User: What surface does this nanobody cover on its target, a winged helix-turn-helix transcriptional regulator from Thermoplasmata?

Target, possibly a single domain: MDLIERHINMLKFTKDNQPIGITRLSEALSIPKHKVRYSLRLLEKDGLIVATPDGAVVSDKYREFMDGLESRLDGLISRIEDVKTGIPHT

Starting nanobody: QVQLQESGGGLVQPGGSLRLSCAASGDISRFWYLGWYRQSPGKQRELVATISKNGNTAHVYSVKGRFTISRENAKNAWYLQMNSLKPEDTGVYYCHAGDESGGESWGQGTQVTVSS

The predicted pose of the binder on its target:
């Protein structure tokens, strides 16, 4: 969950402030620079971020990803609630 | 160092189309960055669009839906298809590349003028 939350927050902040570099992302989100670099590499590999000489920008896939993510998160919440409802209480 | 040359600029009416080409003197398949910048009169050069070596693209908001970047590694070239052109798209367009070794190359620029 921490990595997923970090990636979602980084994508949203990048969309609003792009092009943006590691230092500014690290400061804005309170994430250590080495974790920012690692997550940008993963997001770039997944095609959600594109590197430029001026910093990171979100790719053209951003809107589709965020639209699909909302639906997937709603589904996960529902499944988690089902599991929680089934936990026995003694 | 790889040499870059733009072509395809010119004068066009509003609503028109142009296709810019950037020809590279060497292999672009492993370049980490291929892009197009533009510079309007009296303004700083700004990013327009970029395409990664894996084919992922990003376009700035002002051109999204109107411009499309693409690449042809076999021809050592990349392109900017510019549709629905507006007067504010007027400027000098530069191709830009980041090579595998971390060096950067710029084209010399091609003028695009959108005017009645």
């Amino acid at each position: 969950m921490d990595l997923i939350e970090r990636h979602i927050n980084m994508l949203k902040f990048t969309k609003d402030n792009q092009p943006i570099g590691i230092t500014r992302l690290s400061e804005a989100l309170s994430i250590p620079k080495h974790k920012v670099r690692y997550s940008l590499r993963l997001l770039e590999k997944d095609g959600l971020i594109v590197a430029t000489p001026d910093g990171a920008v979100v790719s053209d896939k951003y809107r589709e990803f965020m639209d699909g993510l909302e639906s997937r998160l709603d589904g996960l919440i529902s499944r988690i609630e089902d599991v929680k409802t089934g936990i026995p209480h003694t | 160092q790889v040499q870059l040359q733009e072509s395809g600029g010119g004068l066009v009416q509003p609503g028109g189309s142009l296709r810019l080409s950037c020809a590279a003197s060497g292999d672009i398949s492993r370049f980490w960055y291929l892009g197009w910048y533009r510079q309007s009169p009296g303004k700083q050069r700004e990013l327009v669009a970029t395409i990664s070596k894996n084919g992922n693209t990003a376009h700035v908001y002002s051109v999204k839906g109107r411009f499309t970047i693409s690449r042809e590694n076999a021809k050592n070239a990349w392109y900017l298809q510019m549709n629905s052109l507006k007067p504010e798209d007027t400027g000098v367009y530069y191709c830009h590349a980041g090579d595998e070794s971390g060096g950067e190359s710029w084209g010399q620029g091609t003028q695009v003028t959108v005017s009645s």

Expert: It covers a stretch of short strands and loops, from target Gly47 through Val50, Ala51, Thr52 and Pro53 to the acidic Asp54 and Asp60, using all three CDR loops and some framework. Numbering runs sequentially along each chain, without an antibody scheme. Structures and binding changes alike come from a computer's assessment of each variant's interface, not from measurement.

User: With binder Asn56 to Val, does it become less sticky toward the target?

Expert: No, it is predicted to become stickier. In CDR2, Asn56 rests against target Gly47. Valine keeps that contact and adds target Val50, while binder Ala58 gains target Ser59. A small nonpolar side chain seems to suit this nonpolar spot. This variant becomes the reference, against which the next round is judged.

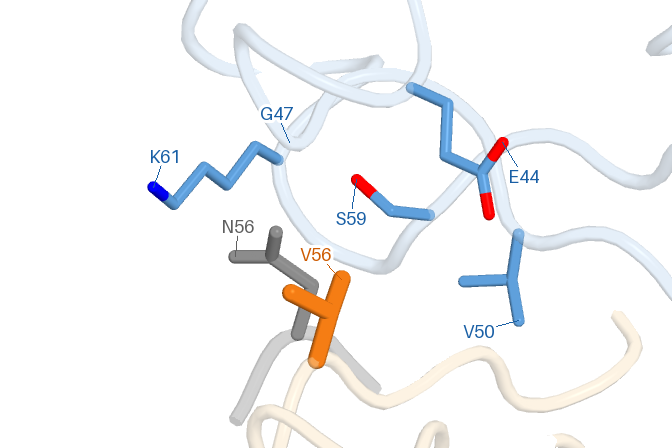
Asn56 to Val near target Gly47, Val50 and Ser59, with the old side chain gray, the new one orange and target residues blue. In every panel, a dashed line is a polar contact in that particular model; the discussion ignores those that don't recur across predictions.

User: How would you describe the impact of Glu100 to Phe?

Expert: Strongly negative, by prediction. Glu100, in CDR3, has no stable target contact, yet the variant cannot be placed reliably on the target. The contacts don't explain this, and the change is dropped.

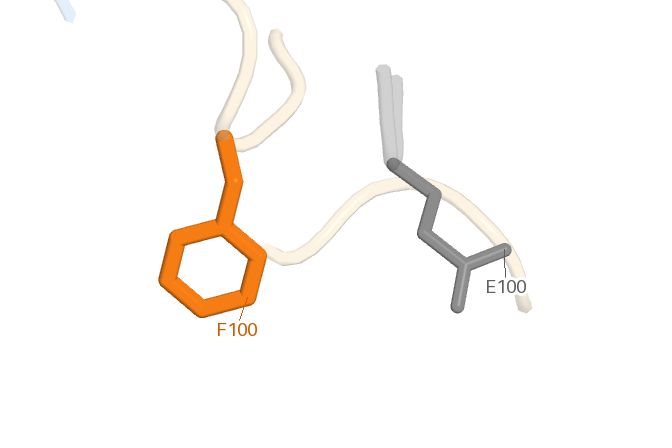
Glu100 to Phe overlaid on the earlier pose, with no target residue close enough to draw.

User: After Thr50 to Tyr and Val56 to Phe, how well does it bind?

Expert: Probably far less well, and no dependable pose emerges. In the reference, these CDR2 residues both touch target Val50, with Thr50 also against target Thr52 and Val56 against target Gly47. Two rings may overcrowd the space, though neither can be blamed individually. The reference stands.

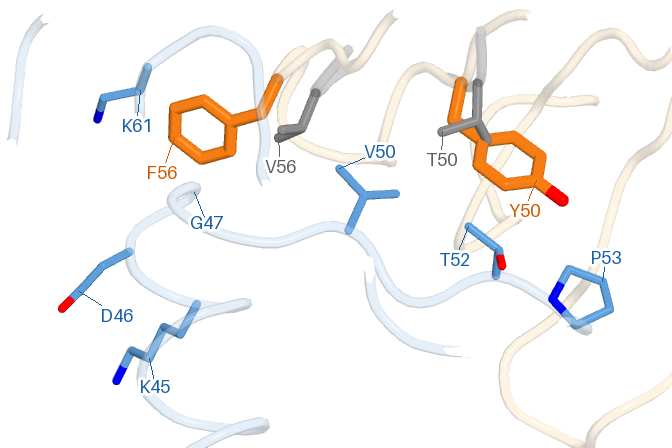
Thr50 to Tyr and Val56 to Phe near target Gly47, Val50 and Thr52.

User: Is the variant with Tyr33 to Asp and Ala58 to Gly predicted to bind more strongly?

Expert: No, it appears to bind far more weakly, with its placement uncertain. Tyr33, in CDR1, lies on target Thr52 and Pro53, and Ala58 meets target Ser59. Both changes remove packing surface, and aspartate adds a charge, so either could matter. Neither is kept.

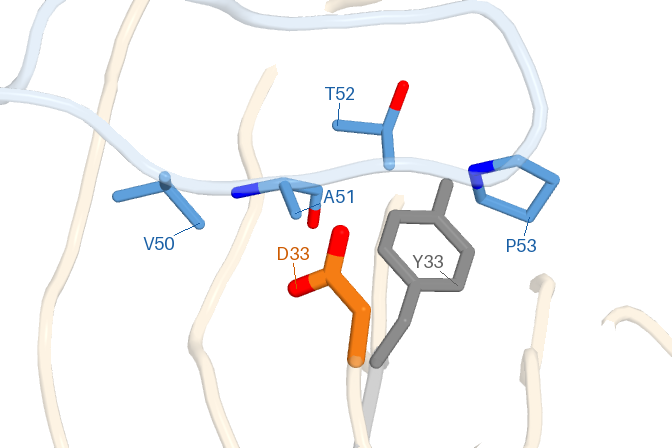
Tyr33 to Asp overlaid on the earlier pose, near target Ala51, Thr52 and Pro53.

User: Is His96 to Phe with Glu104 to Leu an upgrade?

Expert: Yes, a predicted upgrade. Both CDR3 positions touch target Pro53 before and after, but nonpolar side chains plausibly suit its hydrocarbon ring better. Binder Tyr33 gains target Ala51, framework Tyr37 gains target Pro53, and framework Leu47 gains target Thr52, while binder Trp32 loses its packing on all three. The changes share the credit and enter the reference together.

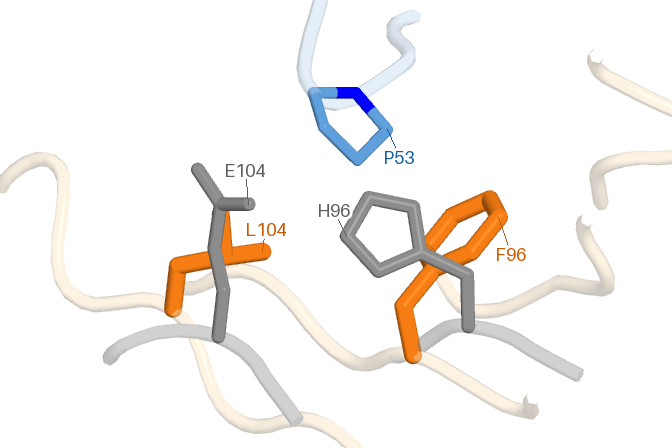
His96 to Phe and Glu104 to Leu beside target Pro53.

User: Weaker or stronger: the binder with Arg30 to Ser and Glu100 to Phe?

Expert: Neither, according to the prediction. Position 30, in CDR1, and position 100 make no lasting target contact before or after, though binder Trp32 regains target Ala51. Phe100 is tolerated in this setting, but the reference stays.

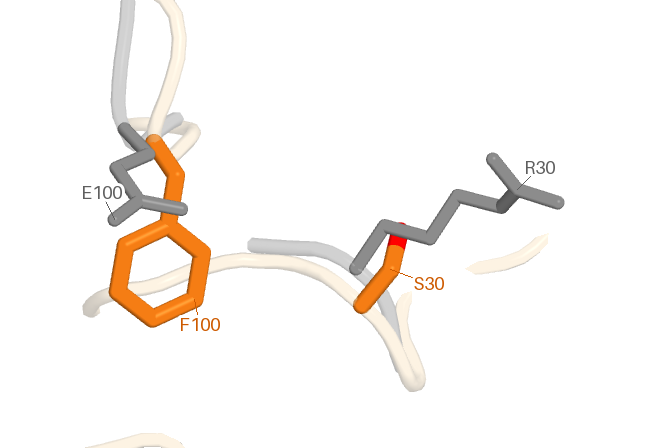
Arg30 to Ser and Glu100 to Phe, with no target residue near enough to show.

User: Do Thr50 to Tyr and His59 to Asn make it less sticky?

Expert: Yes, much less sticky in the prediction, with no convincing pose. In the reference, Thr50 hydrogen-bonds to the backbone of target Ala51, and His59, in CDR2, hydrogen-bonds to target Asp60. Both failed variants with Tyr50 hint at limited room there, but each carries another change. The pair is discarded.

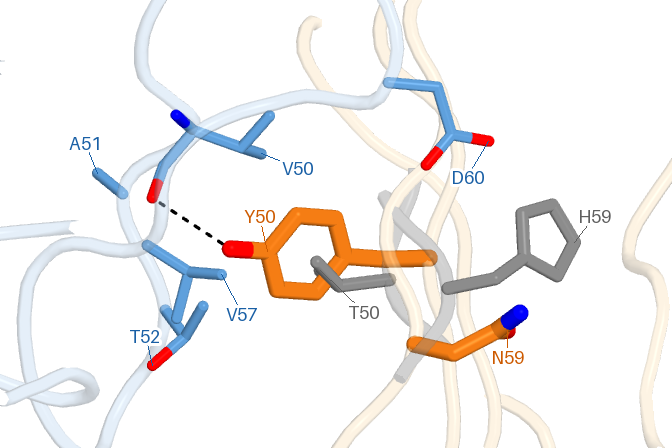
Thr50 to Tyr and His59 to Asn near target Val50, Ala51, Thr52 and Asp60.

User: What impact does Phe96 to Trp have?

Expert: Negative, most likely. Tryptophan keeps target Pro53 and reaches target Thr52, but binder Tyr33 loses both, instead touching target Val50 and hydrogen-bonding to target Glu44. The larger ring seems to displace a well-seated neighbor. Phe96 stays.

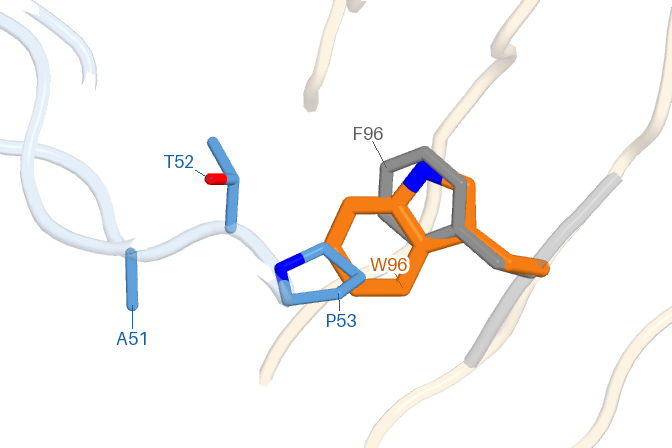
Phe96 to Trp beside target Ala51, Thr52 and Pro53.

User: How well does it bind after Tyr33 to Trp?

Expert: Probably far less well than before. Tyrosine spans target Ala51, Thr52 and Pro53. Tryptophan misses the proline, and binder Thr50 loses target Thr52. The fit apparently needs a particular shape as well as an aromatic ring, so Tyr33 remains.

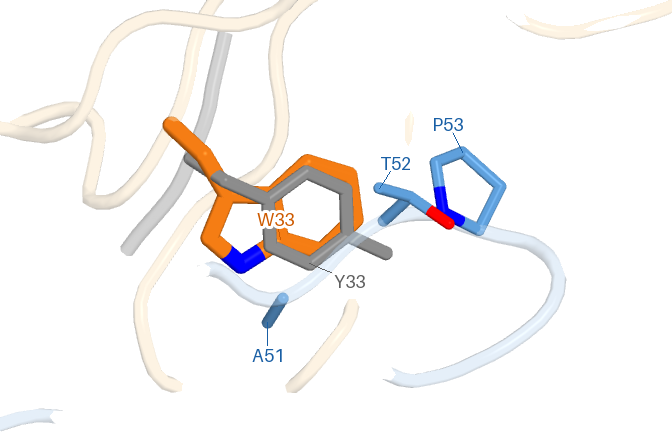
Tyr33 to Trp against target Ala51, Thr52 and Pro53.

User: Are Trp32 to Lys and Thr57 to Gln predicted to strengthen binding?

Expert: No, it appears comparable. Trp32 only grazes target Glu44, and lysine merely brushes that residue and target Ala51. In CDR2, Gln57 loses threonine's side-chain hydrogen bond to target Asp60 but keeps the bond between their backbones, which may matter more. The reference is unchanged.

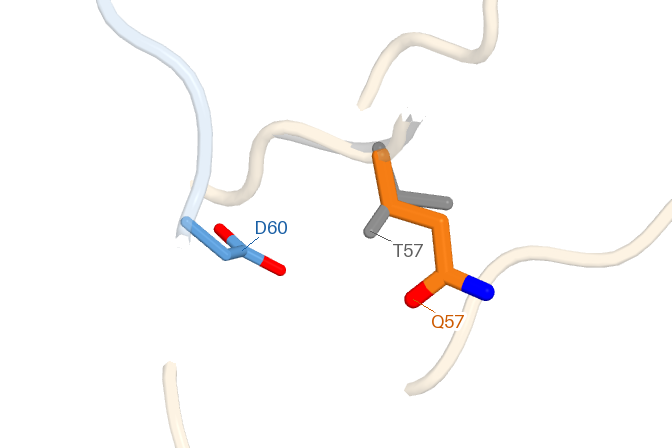
Thr57 to Gln beside target Asp60.

User: Would Trp32 to Asp with Ala58 to Arg be an upgrade?

Expert: No, a large predicted downgrade, without a trustworthy pose. Trp32 hardly contacts the target, whereas Ala58 nestles against target Val50 and Ser59. Arginine may be too long for that space, although this pair cannot establish it. Neither is adopted.

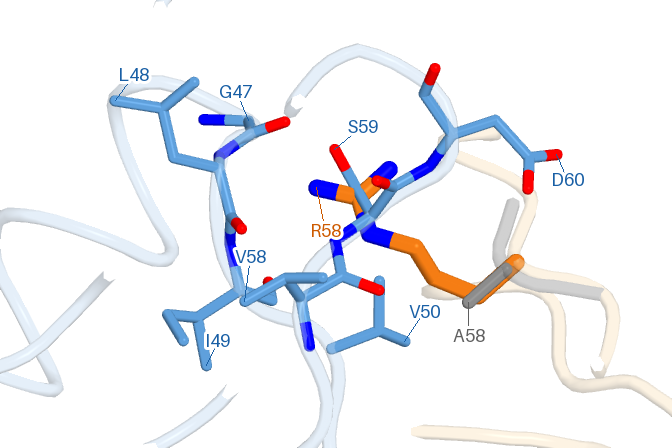
Ala58 to Arg overlaid on the earlier pose, near target Val50, Ser59 and Asp60.

User: Weaker or stronger with Tyr33 to Asp and Phe96 to Tyr?

Expert: Weaker, as modelled. Tyr96 still meets target Pro53, but Asp33 holds only target Ala51. Binder Thr50 loses its hydrogen bond, and binder Ala58 loses target Ser59. Removing the ring at 33 is a plausible cause, though the added hydroxyl at 96 could contribute. The reference holds.

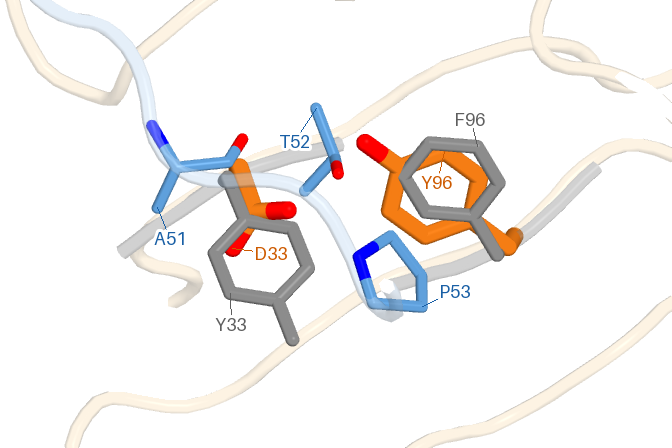
Tyr33 to Asp and Phe96 to Tyr near target Ala51, Thr52 and Pro53.

User: With Tyr33 to Leu and Ser52 to Ala, is it less sticky?

Expert: Yes, it is expected to be less sticky. Leu33 trades tyrosine's contacts for target Val50, and Ala52, in CDR2, loses serine's faint touch on that valine. Binder Thr50 also loses its packing and hydrogen bond. Nonpolar character alone seems insufficient at 33, and both changes are set aside.

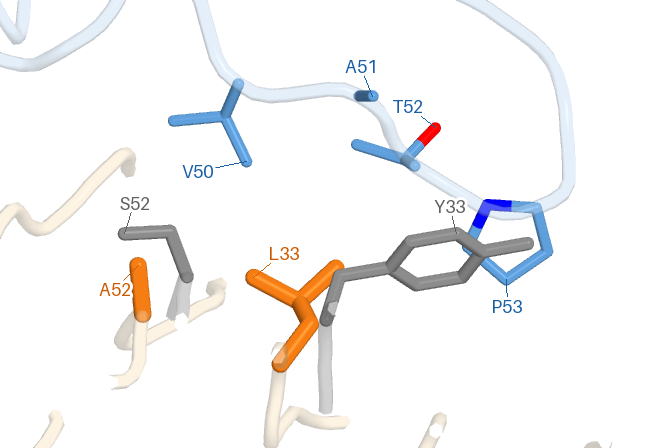
Tyr33 to Leu and Ser52 to Ala near target Val50, Ala51, Thr52 and Pro53.

User: And the impact of Thr50 to Ser?

Expert: Negligible, most likely. Serine keeps the hydrogen bond to target Ala51's backbone but gives up packing against target Val50 and Thr52, and binder Ala58 loses target Ser59. The hydroxyl therefore looks more important than the methyl group. The reference keeps Thr50.

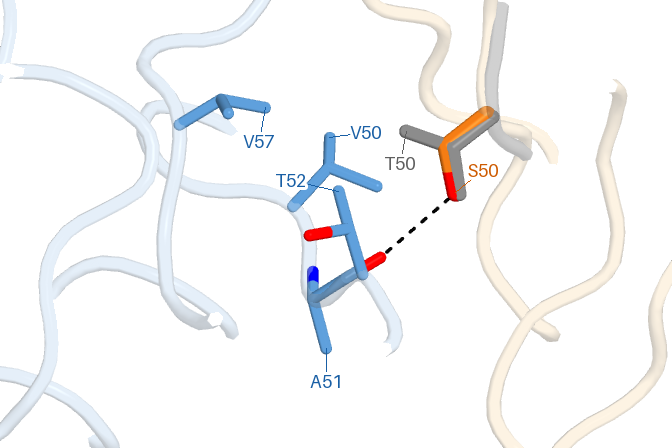
Thr50 to Ser near target Val50, Ala51 and Thr52.

User: After Trp32 to Asp and Glu100 to Phe, how well does it bind?

Expert: Probably better than before. Asp32 gives up tryptophan's light contact with target Glu44, and Phe100 now lies against that helix residue, which Glu100 did not. Perhaps removing the tryptophan makes room for the new ring. Both changes also appear in poor variants, so the benefit seems to depend on context. This becomes the reference.

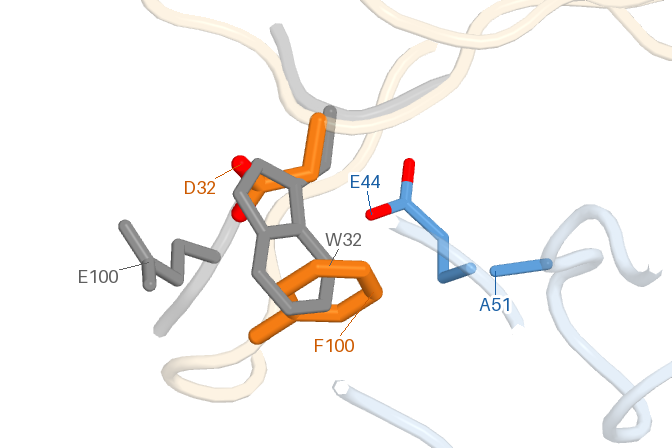
Trp32 to Asp and Glu100 to Phe near target Glu44 and Ala51.

User: Is stronger binding predicted for Tyr33 to Ala with Ile51 to Ala?

Expert: No, it appears far weaker. Binder Ala33 retains target Ala51 but cannot reach target Thr52 or Pro53. Binder position 51, in CDR2, just skims target Val50 either way. The missing ring is the visible loss, though removing isoleucine could also unsettle the nanobody's fold. Neither change is retained.

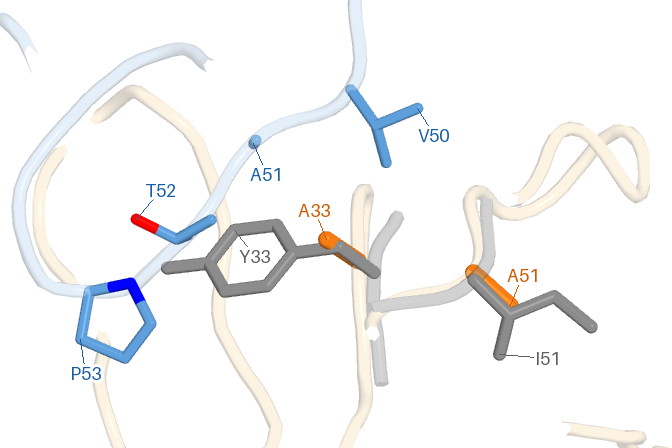
Tyr33 to Ala and Ile51 to Ala near target Val50, Ala51, Thr52 and Pro53.

User: Is Ala58 to Ser with Phe96 to Ile an upgrade?

Expert: No, a steep computed downgrade that leaves the pose unresolved. Serine adds polarity where alanine meets target Val50 and Ser59, and isoleucine removes the flat ring facing target Pro53. Either could be responsible, and the reference stays.

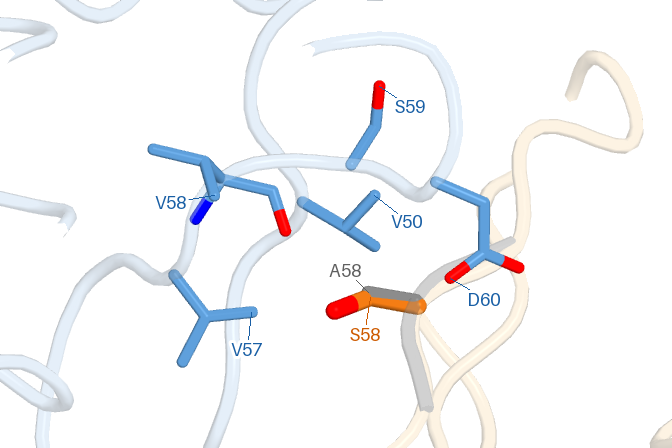
Ala58 to Ser overlaid on the earlier pose, near target Val50 and Ser59.

User: Weaker or stronger with Ser52 to Arg and His59 to Ala?

Expert: Much weaker, by prediction, with no reliable placement. Ser52 sits just within reach of target Glu44 and Val50, where arginine may be too bulky despite its complementary charge. Alanine also removes the histidine side chain that bonds to target Asp60. Both are dropped.

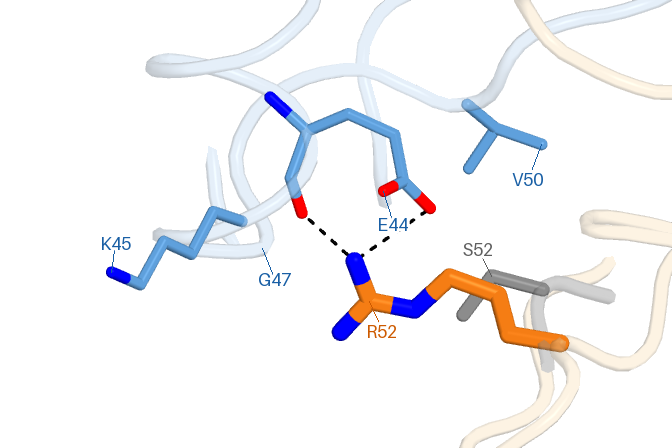
Ser52 to Arg near target Glu44 and Val50.

User: Do Ser52 to Leu and Leu104 to Ile make it less sticky?

Expert: Yes, it is predicted to be far less sticky. Leu52 presses on target Glu44 and Val50, which serine only brushes, and Ile104 still touches target Pro53. The contacts don't account for the decline, though crowding or isoleucine's different branching might. The reference is retained.

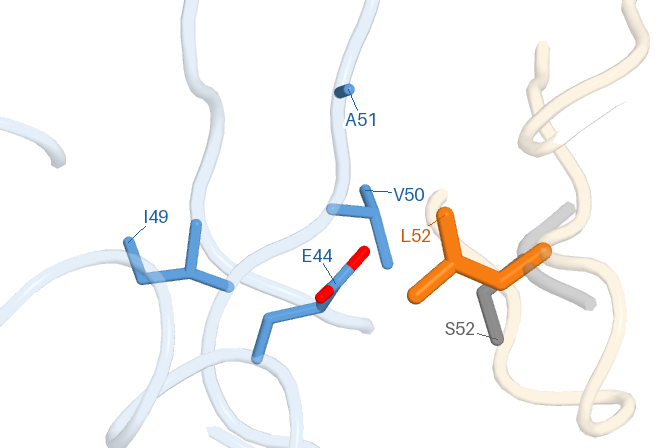
Ser52 to Leu near target Glu44 and Val50.

User: Which design is best overall, and what does this target want?

Expert: The best combines Asn56 to Val, His96 to Phe, Glu104 to Leu, Trp32 to Asp and Glu100 to Phe. It is predicted to bind far better than the start, with a confidently modelled interface.

Its sequence is: QVQLQESGGGLVQPGGSLRLSCAASGDISRFDYLGWYRQSPGKQRELVATISKNGVTAHVYSVKGRFTISRENAKNAWYLQMNSLKPEDTGVYYCFAGDFSGGLSWGQGTQVTVSS

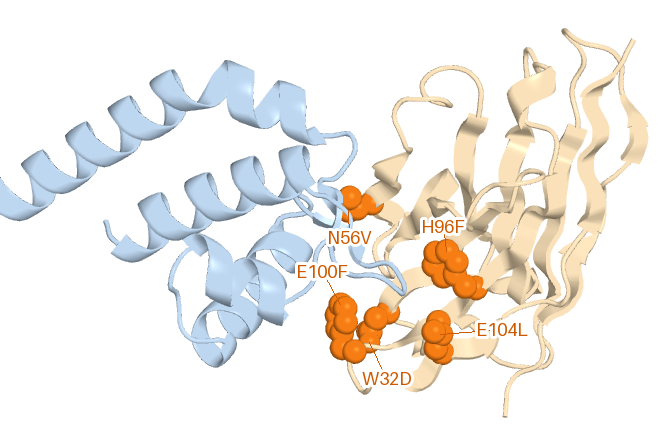
The whole final complex, with the target pale blue, the binder pale orange and side chains that differ from the start as orange spheres.

The predictions favor a close-fitting aromatic and nonpolar surround for target Pro53, supplied by binder Tyr33, Phe96 and Leu104 with framework Tyr37 and Trp106. Tyr33 also covers target Ala51 and Thr52, and every variant replacing it fares worse.

Around target Val50, they favor compact side chains: valine at binder 56, alanine at 58, and threonine or serine at 50 to hydrogen-bond with target Ala51's backbone. Target Asp54 takes a hydrogen bond from binder Tyr37, and target Asp60 from binder His59 and the backbone at 57, whose side chain seems more flexible in identity. Binder Phe100 against target Glu44 is favored in the company of Asp32.

They argue against tryptophan at binder 33 or 96 and, less certainly because those changes come in pairs, against bulk at 50, 52, 56 or 58 and against losing His59. Extra contacts seem of little use when they displace the residues already seated on target Ala51, Thr52 and Pro53.